The target is L-rhamnose mutarotase from Bacteroides thetaiotaomicron.

Target sequence: MKREAFKMYLKPGYEAEYEKRHAAIWPELKALLSKNGVSDYSIYWDKETNILFAFQKTEGEGGSQDLGNTEIVQKWWDYMADIMEVNPDNSPVSIPLPEVFHMD

Starting nanobody (VHH) binder, numbered sequentially along the chain: EVQLVESGGGLVQPGGSLRLSCAASGFTISEYSMSWVRQAPGKGLEWIGRIYTDGDTYYNPSLESLVTISRDNSKNTLYLQMNSLRAEDTATYYCARKKESGSYPGGNYLGYWGQGTTVTVSS

This is the structural model for those sequences.
Amino acid sequence: MKREAFKMYLKPGYEAEYEKRHAAIWPELKALLSKNGVSDYSIYWDKETNILFAFQKTEGEGGSQDLGNTEIVQKWWDYMADIMEVNPDNSPVSIPLPEVFHMD
Amino acid sequence: EVQLVESGGGLVQPGGSLRLSCAASGFTISEYSMSWVRQAPGKGLEWIGRIYTDGDTYYNPSLESLVTISRDNSKNTLYLQMNSLRAEDTATYYCARKKESGSYPGGNYLGYWGQGTTVTVSS
């Protein structure tokens, strides 16, 4: 089980919409994430910067951001792209964060 | 060899319509999601929309009422129908296909691009 962290960028004014969409996360997307070993997935919003900090545990070689070759993940990214900063292919701008400390 | 060739660009008046084509060769377009992207002069790339292998389409919300993506699998051709065109829609329009493999962290998933076709909206 590996711990992974990354950050993404929310457009100003969309924090409530971001939360609303994730409260209604597509069951197929949730199932795909679980099937691929993603658990303990939390996303925190920093209101001063509009940065979203994401944390997850993974059982495999990759996490949620490595599933972009699946159509369901790409569809979720297309759906979310109007409220986030994205690359030209509509994937979220996503920056991995190295772990610098962990305590059980 | 994967190739994408856009056509159908040109000069159109505001309020007009235009249909762009993207002829694909070297792969079967129904086996990959396909995208349209544009670049206005002096601007960055702007994603227009995507058609998935199952036929579902997703659009940039700012363009959703103006554009329709379709394909003709028998001709291996992707289309972009644009309506109610405005001067701000002046751009070079590209079709693109995602890369075949790999992890996409921080992702640029569009690995194959055409040369583009230019649309100018002007009176």
């Amino acid at each position: 089980m590996k711990r992974e962290a990354f950050k993404m960028y929310l457009k100003p004014g969309y924090e409530a919409e971001y939360e609303k969409r994730h409260a209604a996360i597509w069951p197929e997307l949730k199932a795909l994430l679980s099937k691929n070993g993603v658990s303990d997935y939390s996303i925190y919003w920093d209101k001063e910067t509009n940065i979203l900090f994401a944390f997850q545990k993974t059982e495999g070689e990759g996490g949620s951001q490595d599933l972009g070759n699946t159509e369901i993940v790409q569809k979720w990214w297309d759906y979310m792209a109007d409220i986030m900063e994205v690359n030209p292919d509509n994937s979220p701008v996503s920056i991995p964060l190295p772990e610098v400390f962990h305590m059980d | 060899e994967v190739q994408l060739v856009e056509s159908g660009g040109g000069l159109v008046q505001p309020g007009g319509s235009l249909r762009l084509s993207c002829a694909a060769s070297g792969f079967t377009i129904s086996e990959y999601s396909m995208s349209w992207v544009r670049q206005a002069p002096g601007k960055g790339l702007e994603w227009i929309g995507r058609i998935y292998t199952d036929g579902d389409t997703y659009y940039n919300p700012s363009l959703e009422s103006l554009v329709t993506i379709s394909r003709d699998n028998s001709k291996n051709t992707l289309y972009l129908q644009m309506n109610s065109l405005r001067a701000e829609d002046t751009a070079t329009y590209y079709c693109a296909r995602k890369k075949e493999s790999g992890s996409y962290p921080g992702g640029n998933y569009l690995g194959y691009w055409g040369q583009g076709t230019t649309v100018t909206v002007s009176s």

All statements about binding rest on computed assessments of predicted structures, and nothing here is measured.

The first design changes binder Asp56 to Thr in CDR2 and Tyr109 to Arg in CDR3. Asp56 forms a salt bridge with target Lys75, while Tyr109 lies against target Gly68 and Trp77 and hydrogen bonds to Gln65 and Asp89. Predicted affinity decreases sharply, and the starting sequence remains the baseline. The mutant has no reliable binding pose, and the loss cannot be assigned to either mutation alone.

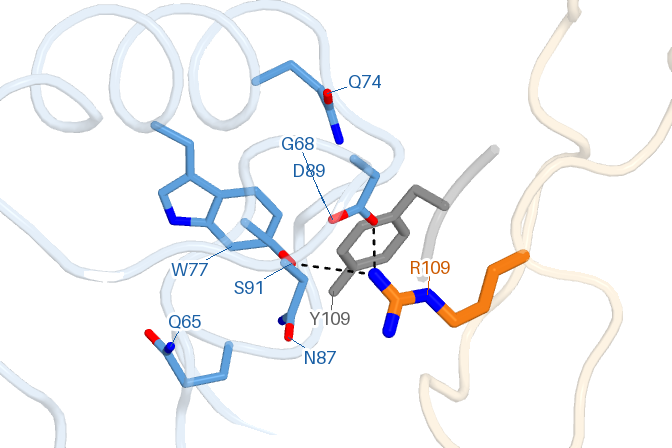
Tyr109 to Arg, with the old side chain in gray, the new one in orange, and target residues including Gln65, Trp77 and Asp89 in blue. The close-ups each come from a single predicted structure, whose polar contacts are dashed; the text goes by what most predictions agree on, which may be fewer bonds.

The next design combines Ser33 to Ala in CDR1 with Leu110 to Phe in CDR3. Ser33 only grazes target Glu71, and Leu110 has no consistent contact. Predicted affinity increases, and both mutations enter the baseline. Ala33 stays at the margin, whereas Phe110 rests against target loop residues Pro88 and Asp89. Aromatic rings pack well against proline, making Phe110 the plausible contributor, although the two mutations are not tested separately.

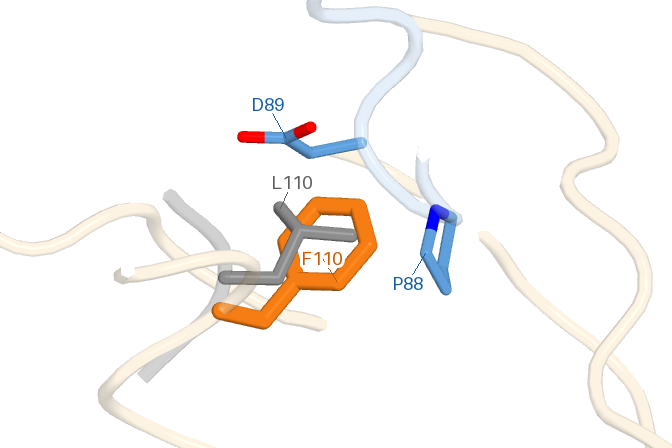
Leu110 to Phe beside target Pro88 and Asp89.

Tyr109 to Arg is then tested alone. In this baseline, the binder's tyrosine lies along target Asn87, Pro88 and Asp89. The result is a decrease in predicted affinity, so Tyr109 stays. Arginine only brushes Pro88 and Asp89, and new contacts elsewhere with target Asn69 and Pro88 do not compensate. Despite the nearby acid, this position appears to benefit more from a broad ring than from a positive charge.

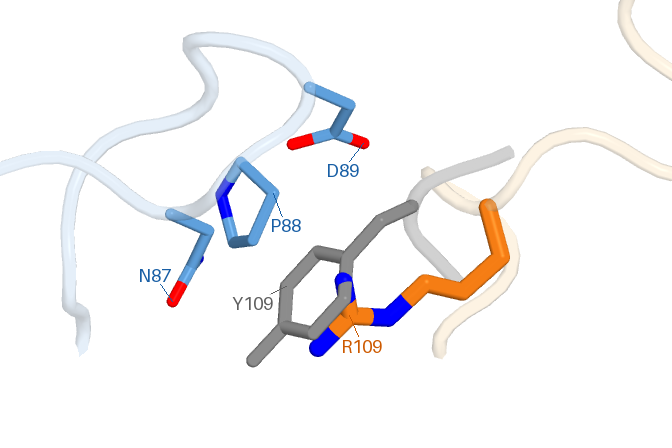
Tyr109 to Arg beside target Asn87, Pro88 and Asp89.

Another CDR3 design changes Lys98 to Met. The lysine hydrogen bonds to target Gln74 and the Gly68 backbone and forms a salt bridge with Asp89. Predicted affinity probably decreases, and the baseline is kept. Met98 makes only glancing contact with Gln74, and binder Phe110 loses its packing against Asp89. Methionine has a similar shape but no charged amine, which would explain the missing polar interactions.

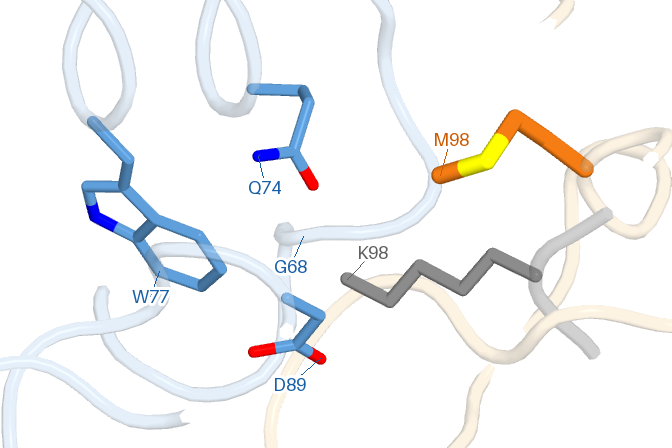
Lys98 to Met among target Gly68, Gln74, Trp77 and Asp89.

At the adjacent binder position, Lys99 to Gly removes a side chain that has no lasting contact with the target. Predicted affinity increases slightly, and Gly99 is carried forward. Glycine makes no stable contact either, and binder Arg50 loses its packing against target Gln74. The contacts do not explain the gain, though added backbone freedom might help CDR3 settle.

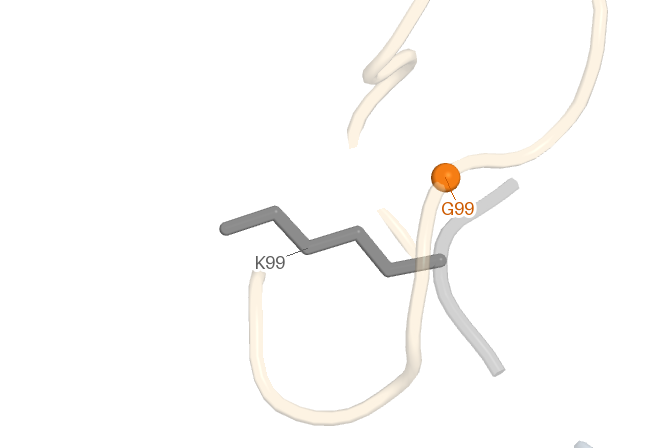
Lys99 to Gly, with no target residue close enough to be drawn.

Lys98 to Tyr replaces a binder residue that now hydrogen bonds to the backbone of target Gly68. This design decreases predicted affinity and is set aside. Tyr98 lies against target Asn69 and Gln74, but the pose shifts, and binder Tyr52 loses its hydrogen bonds to the backbone of target Gln74 and Lys75. As with methionine, a neutral side chain seems a poor substitute for the charged one.

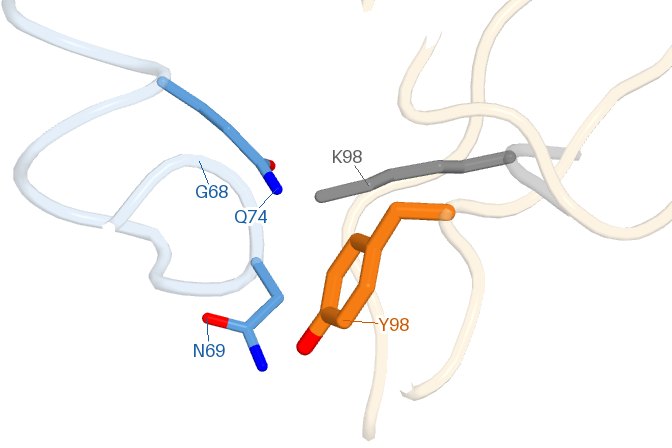
Lys98 to Tyr near target Gly68, Asn69 and Gln74.

In CDR2, the next design changes Tyr52 to Arg. The tyrosine lies along a target helix, packing against Glu71, Gln74 and Lys75 and hydrogen bonding to Asp78 and the helix backbone. A large decrease in predicted affinity follows, and the baseline stands. The mutant cannot be placed on the target with confidence. A flexible, charged side chain probably cannot reproduce the combination of flat ring and fixed hydroxyl.

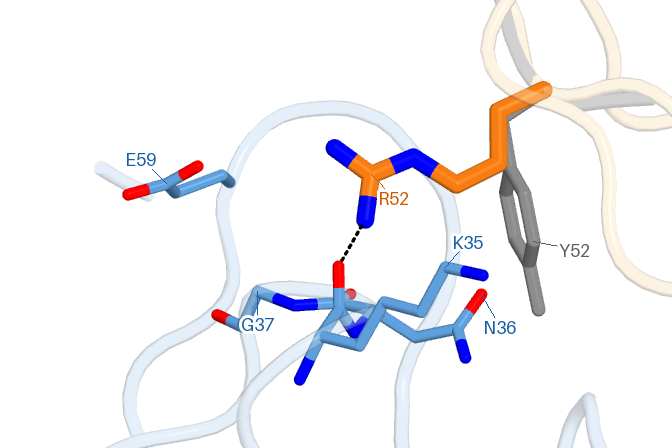
Tyr52 to Arg, with the old binder laid onto the new pose near target Lys35, Asn36, Gly37 and Glu59.

Tyr52 to His puts a smaller ring at the same binder position, where tyrosine contacts target Glu71, Gln74, Lys75 and Asp78. Again predicted affinity decreases steeply, and Tyr52 is retained. No dependable pose emerges. An aromatic ring alone appears insufficient, perhaps because histidine is too short to cover the helix and also reach Asp78.

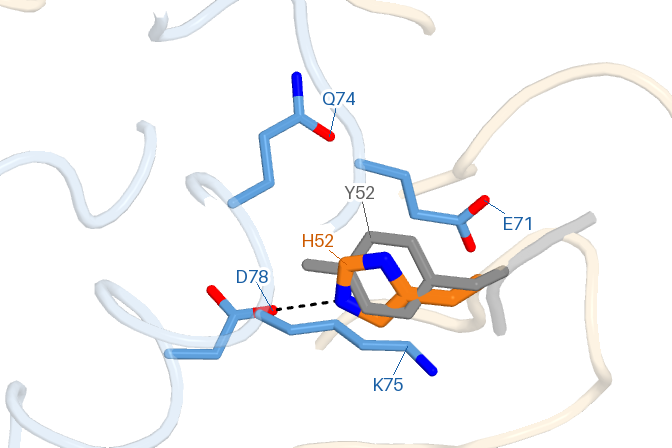
Tyr52 to His with target Glu71, Gln74, Lys75 and Asp78.

Back in CDR3, Lys98 to Arg exchanges the amine that bonds to the target Gly68 backbone for a guanidinium group. Predicted affinity is essentially unchanged, and the baseline keeps lysine. In a shifted pose, Arg98 rests against target Asn69 and hydrogen bonds to its backbone. The binder framework gains contact with target Pro88 and Asp89, while CDR2 loses some with the helix. Tolerance of arginine suggests that charge matters more here than exact shape.

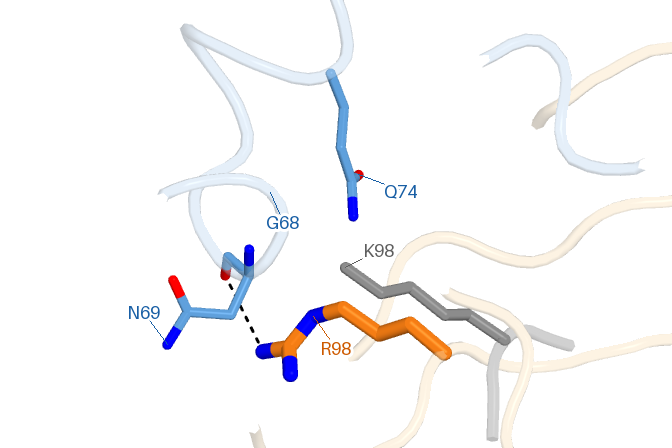
Lys98 to Arg near target Gly68, Asn69 and Gln74.

The following design changes Tyr58 to Arg in CDR2, where the tyrosine sits against target Lys75 and Asp78. Predicted affinity increases greatly, and Arg58 joins the baseline. The arginine packs against Asp78, and the pose shifts so that framework Leu45 meets target Pro88 and framework Trp47 meets Pro88 and Asp89. Binder Tyr52 gives up its bonds to the helix backbone. No salt bridge is seen for Arg58, so the gain may reflect general attraction to an acidic patch together with the added framework packing.

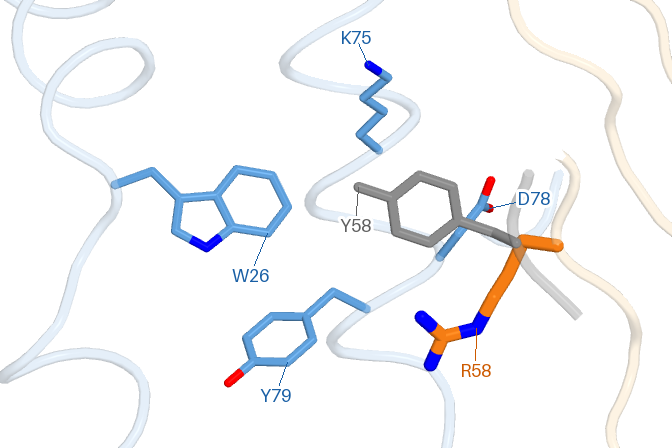
Tyr58 to Arg with target Trp26, Lys75, Asp78 and Tyr79.

Two CDR3 mutations, Lys98 to Ala and Ser101 to Asp, are made together. Lys98 now packs against target Trp77 and Asp89 and forms a salt bridge with the latter, while Ser101 lightly touches target Asn69. Predicted affinity probably decreases, and neither mutation is kept. Ala98 contacts Asn69, and Asp101 finds no steady partner. CDR3 gains hydrogen bonds to the target backbone, but binder Asp54 loses its salt bridge to target Lys75. The lost charge pairs may outweigh those gains.

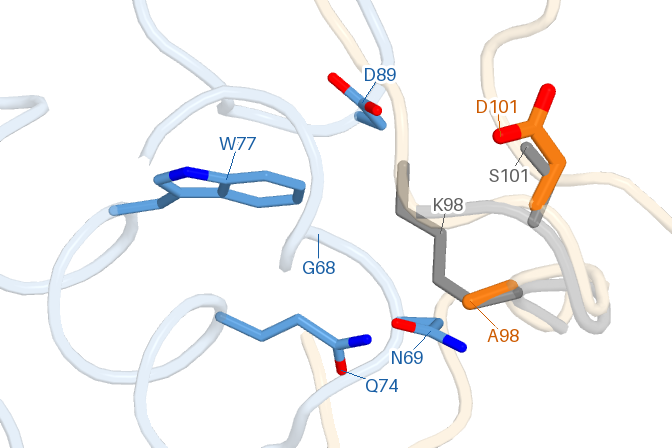
Lys98 to Ala and Ser101 to Asp, with target residues including Asn69, Trp77 and Asp89.

A CDR2 design pairs Tyr52 to His with Arg58 to His. Tyr52 lies against target Glu71 and Lys75 and hydrogen bonds to Asp78, which Arg58 also contacts. Predicted affinity decreases by a wide margin, leaving the baseline as it is. The modelled pose is too uncertain to give new contacts. His52 caused a large loss by itself in an earlier baseline and may suffice here, so little can be concluded about His58.

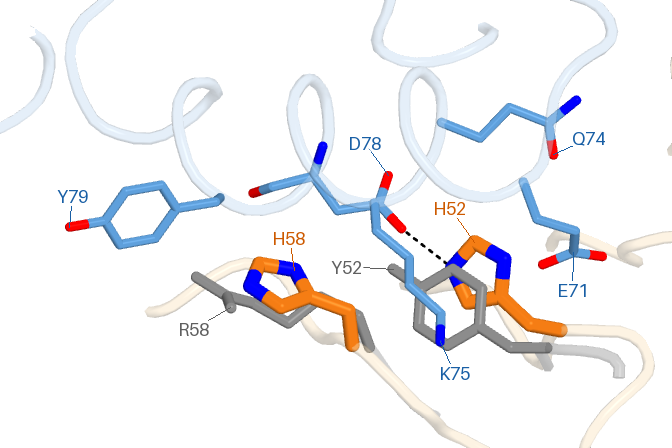
Tyr52 to His and Arg58 to His, with target residues including Glu71, Lys75 and Asp78.

Arg50 to Ala in CDR2 is combined with Glu100 to Ser in CDR3. Arg50 touches target Gln74, forms a salt bridge with Asp78 and hydrogen bonds to the Asp89 backbone. Glu100 bonds to target Asn69 through its own backbone. The pair strongly decreases predicted affinity and is dropped. Ser100 preserves the backbone bond, but Ala50 scarcely reaches Asp78. The pose shifts, separating binder Trp47 from target Pro88 and Asp89, and binder Arg58 from Asp78. Loss of the arginine linking helix and loop is the likelier cause, though it is not isolated.

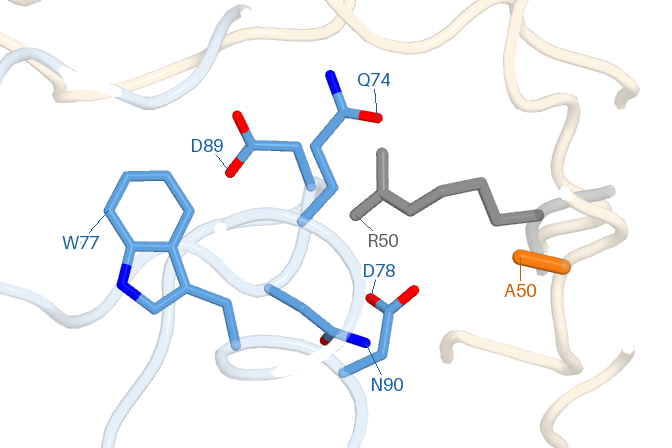
Arg50 to Ala, with target residues including Gln74, Asp78 and Asp89.

Another design returns binder Arg58 to Tyr and changes Lys98 to Ser. Arg58 contacts target Asp78, and Lys98 contacts target Trp77 and pairs with Asp89. The decrease in predicted affinity is large, and the baseline holds. Tyr58 resumes its contacts with target Lys75 and Asp78, Ser98 has no stable partner, and the framework packing that came with Arg58 disappears. Given the earlier single mutations at these positions, both changes probably contribute.

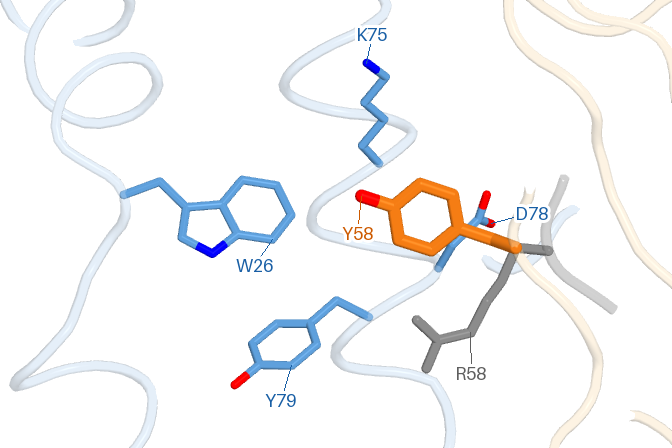
Arg58 to Tyr with target Trp26, Lys75, Asp78 and Tyr79.

Tyr109 to Val shortens the CDR3 side chain that covers target Asn87, Pro88 and Asp89. Predicted affinity decreases, and tyrosine is kept. Valine still lies against Pro88 and Asp89 but no longer against Asn87, and binder Gly102 loses its backbone hydrogen bond with target Gly68. Together with the arginine result, this suggests that the target loop favors the extended, flat surface of a ring.

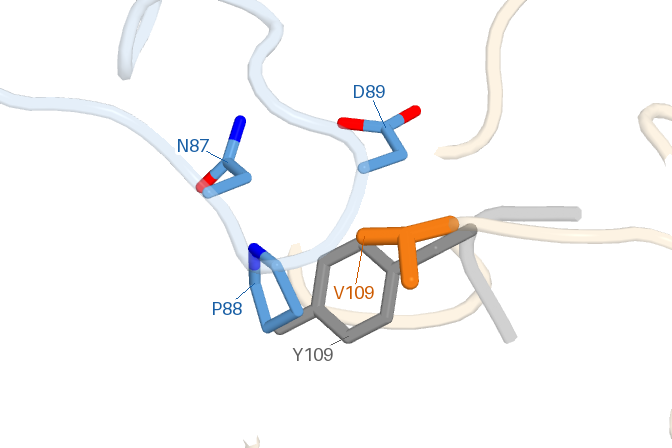
Tyr109 to Val beside target Asn87, Pro88 and Asp89.

Lys98 to Pro and Gly99 to Ser alter neighboring CDR3 residues. Lys98 engages target Trp77 and Asp89, whereas Gly99 just skims target Asn69. With both mutations, predicted affinity decreases, and neither is adopted. Pro98 makes only faint contact with target Gln74, Ser99 remains marginal, and binder Tyr109 loses its packing against target Asn87 and Asp89. The missing salt bridge and a stiffer backbone are both plausible causes.

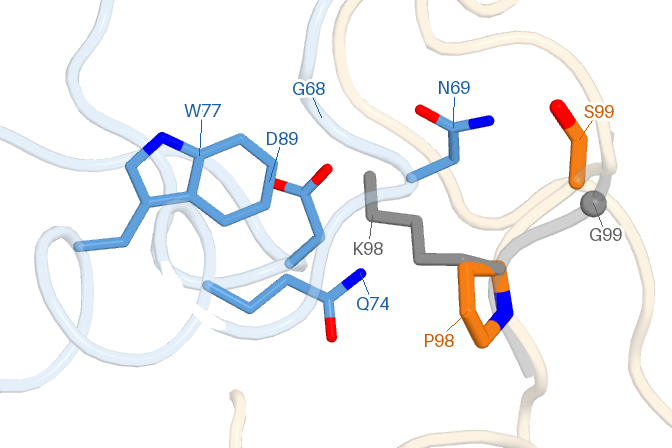
Lys98 to Pro and Gly99 to Ser, with target residues including Asn69, Gln74 and Asp89.

Lys98 to Pro is also tested alone, replacing the same binder lysine that contacts target Trp77 and Asp89. Predicted affinity decreases here too, so Lys98 remains. Proline only grazes target Asn69 and Gln74, and binder Tyr109 loses its packing against target Asn87 and Pro88. Proline is therefore enough to cause a loss without Ser99, probably by removing the charge and perhaps by reshaping CDR3.

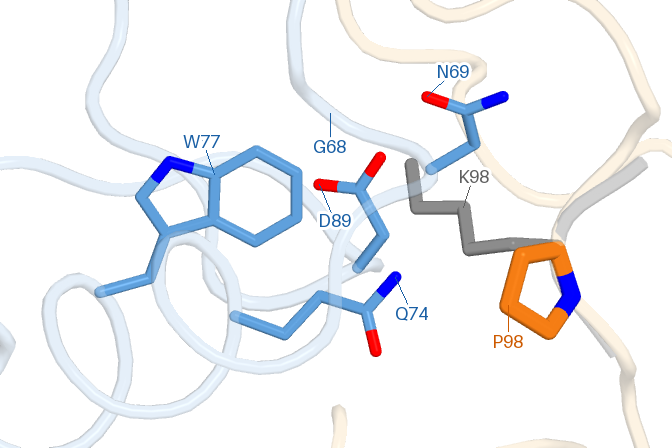
Lys98 to Pro, with target residues including Asn69, Gln74, Trp77 and Asp89.

The best design overall carries Ser33 to Ala, Tyr58 to Arg, Lys99 to Gly and Leu110 to Phe. Its predicted affinity is far higher than that of the starting nanobody, and its interface is modelled with confidence.

Final sequence: EVQLVESGGGLVQPGGSLRLSCAASGFTISEYAMSWVRQAPGKGLEWIGRIYTDGDTRYNPSLESLVTISRDNSKNTLYLQMNSLRAEDTATYYCARKGESGSYPGGNYFGYWGQGTTVTVSS

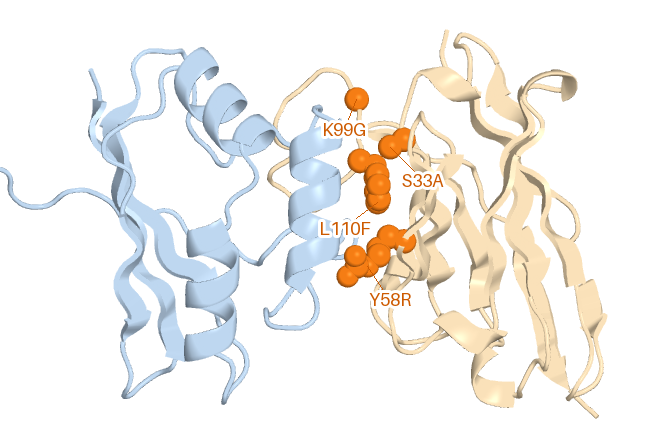
The whole final complex, with the target in pale blue, the binder in pale orange, and side chains that differ from the start as orange spheres.

The predictions favor a binder that spans the target's helical stretch from Glu71 to Asp78 and its loop from Asn87 to Asn90. On the helix, they favor tyrosine at binder position 52, with Thr53 and Asp54 supplying polar partners for target Glu71 and Lys75. Around target Asp78 and Asp89, they favor long, positively charged binder side chains: Arg50, Arg58, and lysine at position 98, where arginine performs similarly in the one baseline tested. Of these, the evidence for Arg50 is the least direct, since it is changed only as part of a pair.

Around target Pro88 and Asp89, the favored binder surface is aromatic or hydrophobic, formed by Tyr109 and Phe110 with framework Leu45 and Trp47. Binder residues 100, 102 and 103 add hydrogen bonds to target Asn69, Gly68 and Asp66, mostly through the binder backbone. The predictions argue against arginine or histidine at binder position 52, neutral residues at 98, arginine or valine at 109, and probably the truncation of Arg50.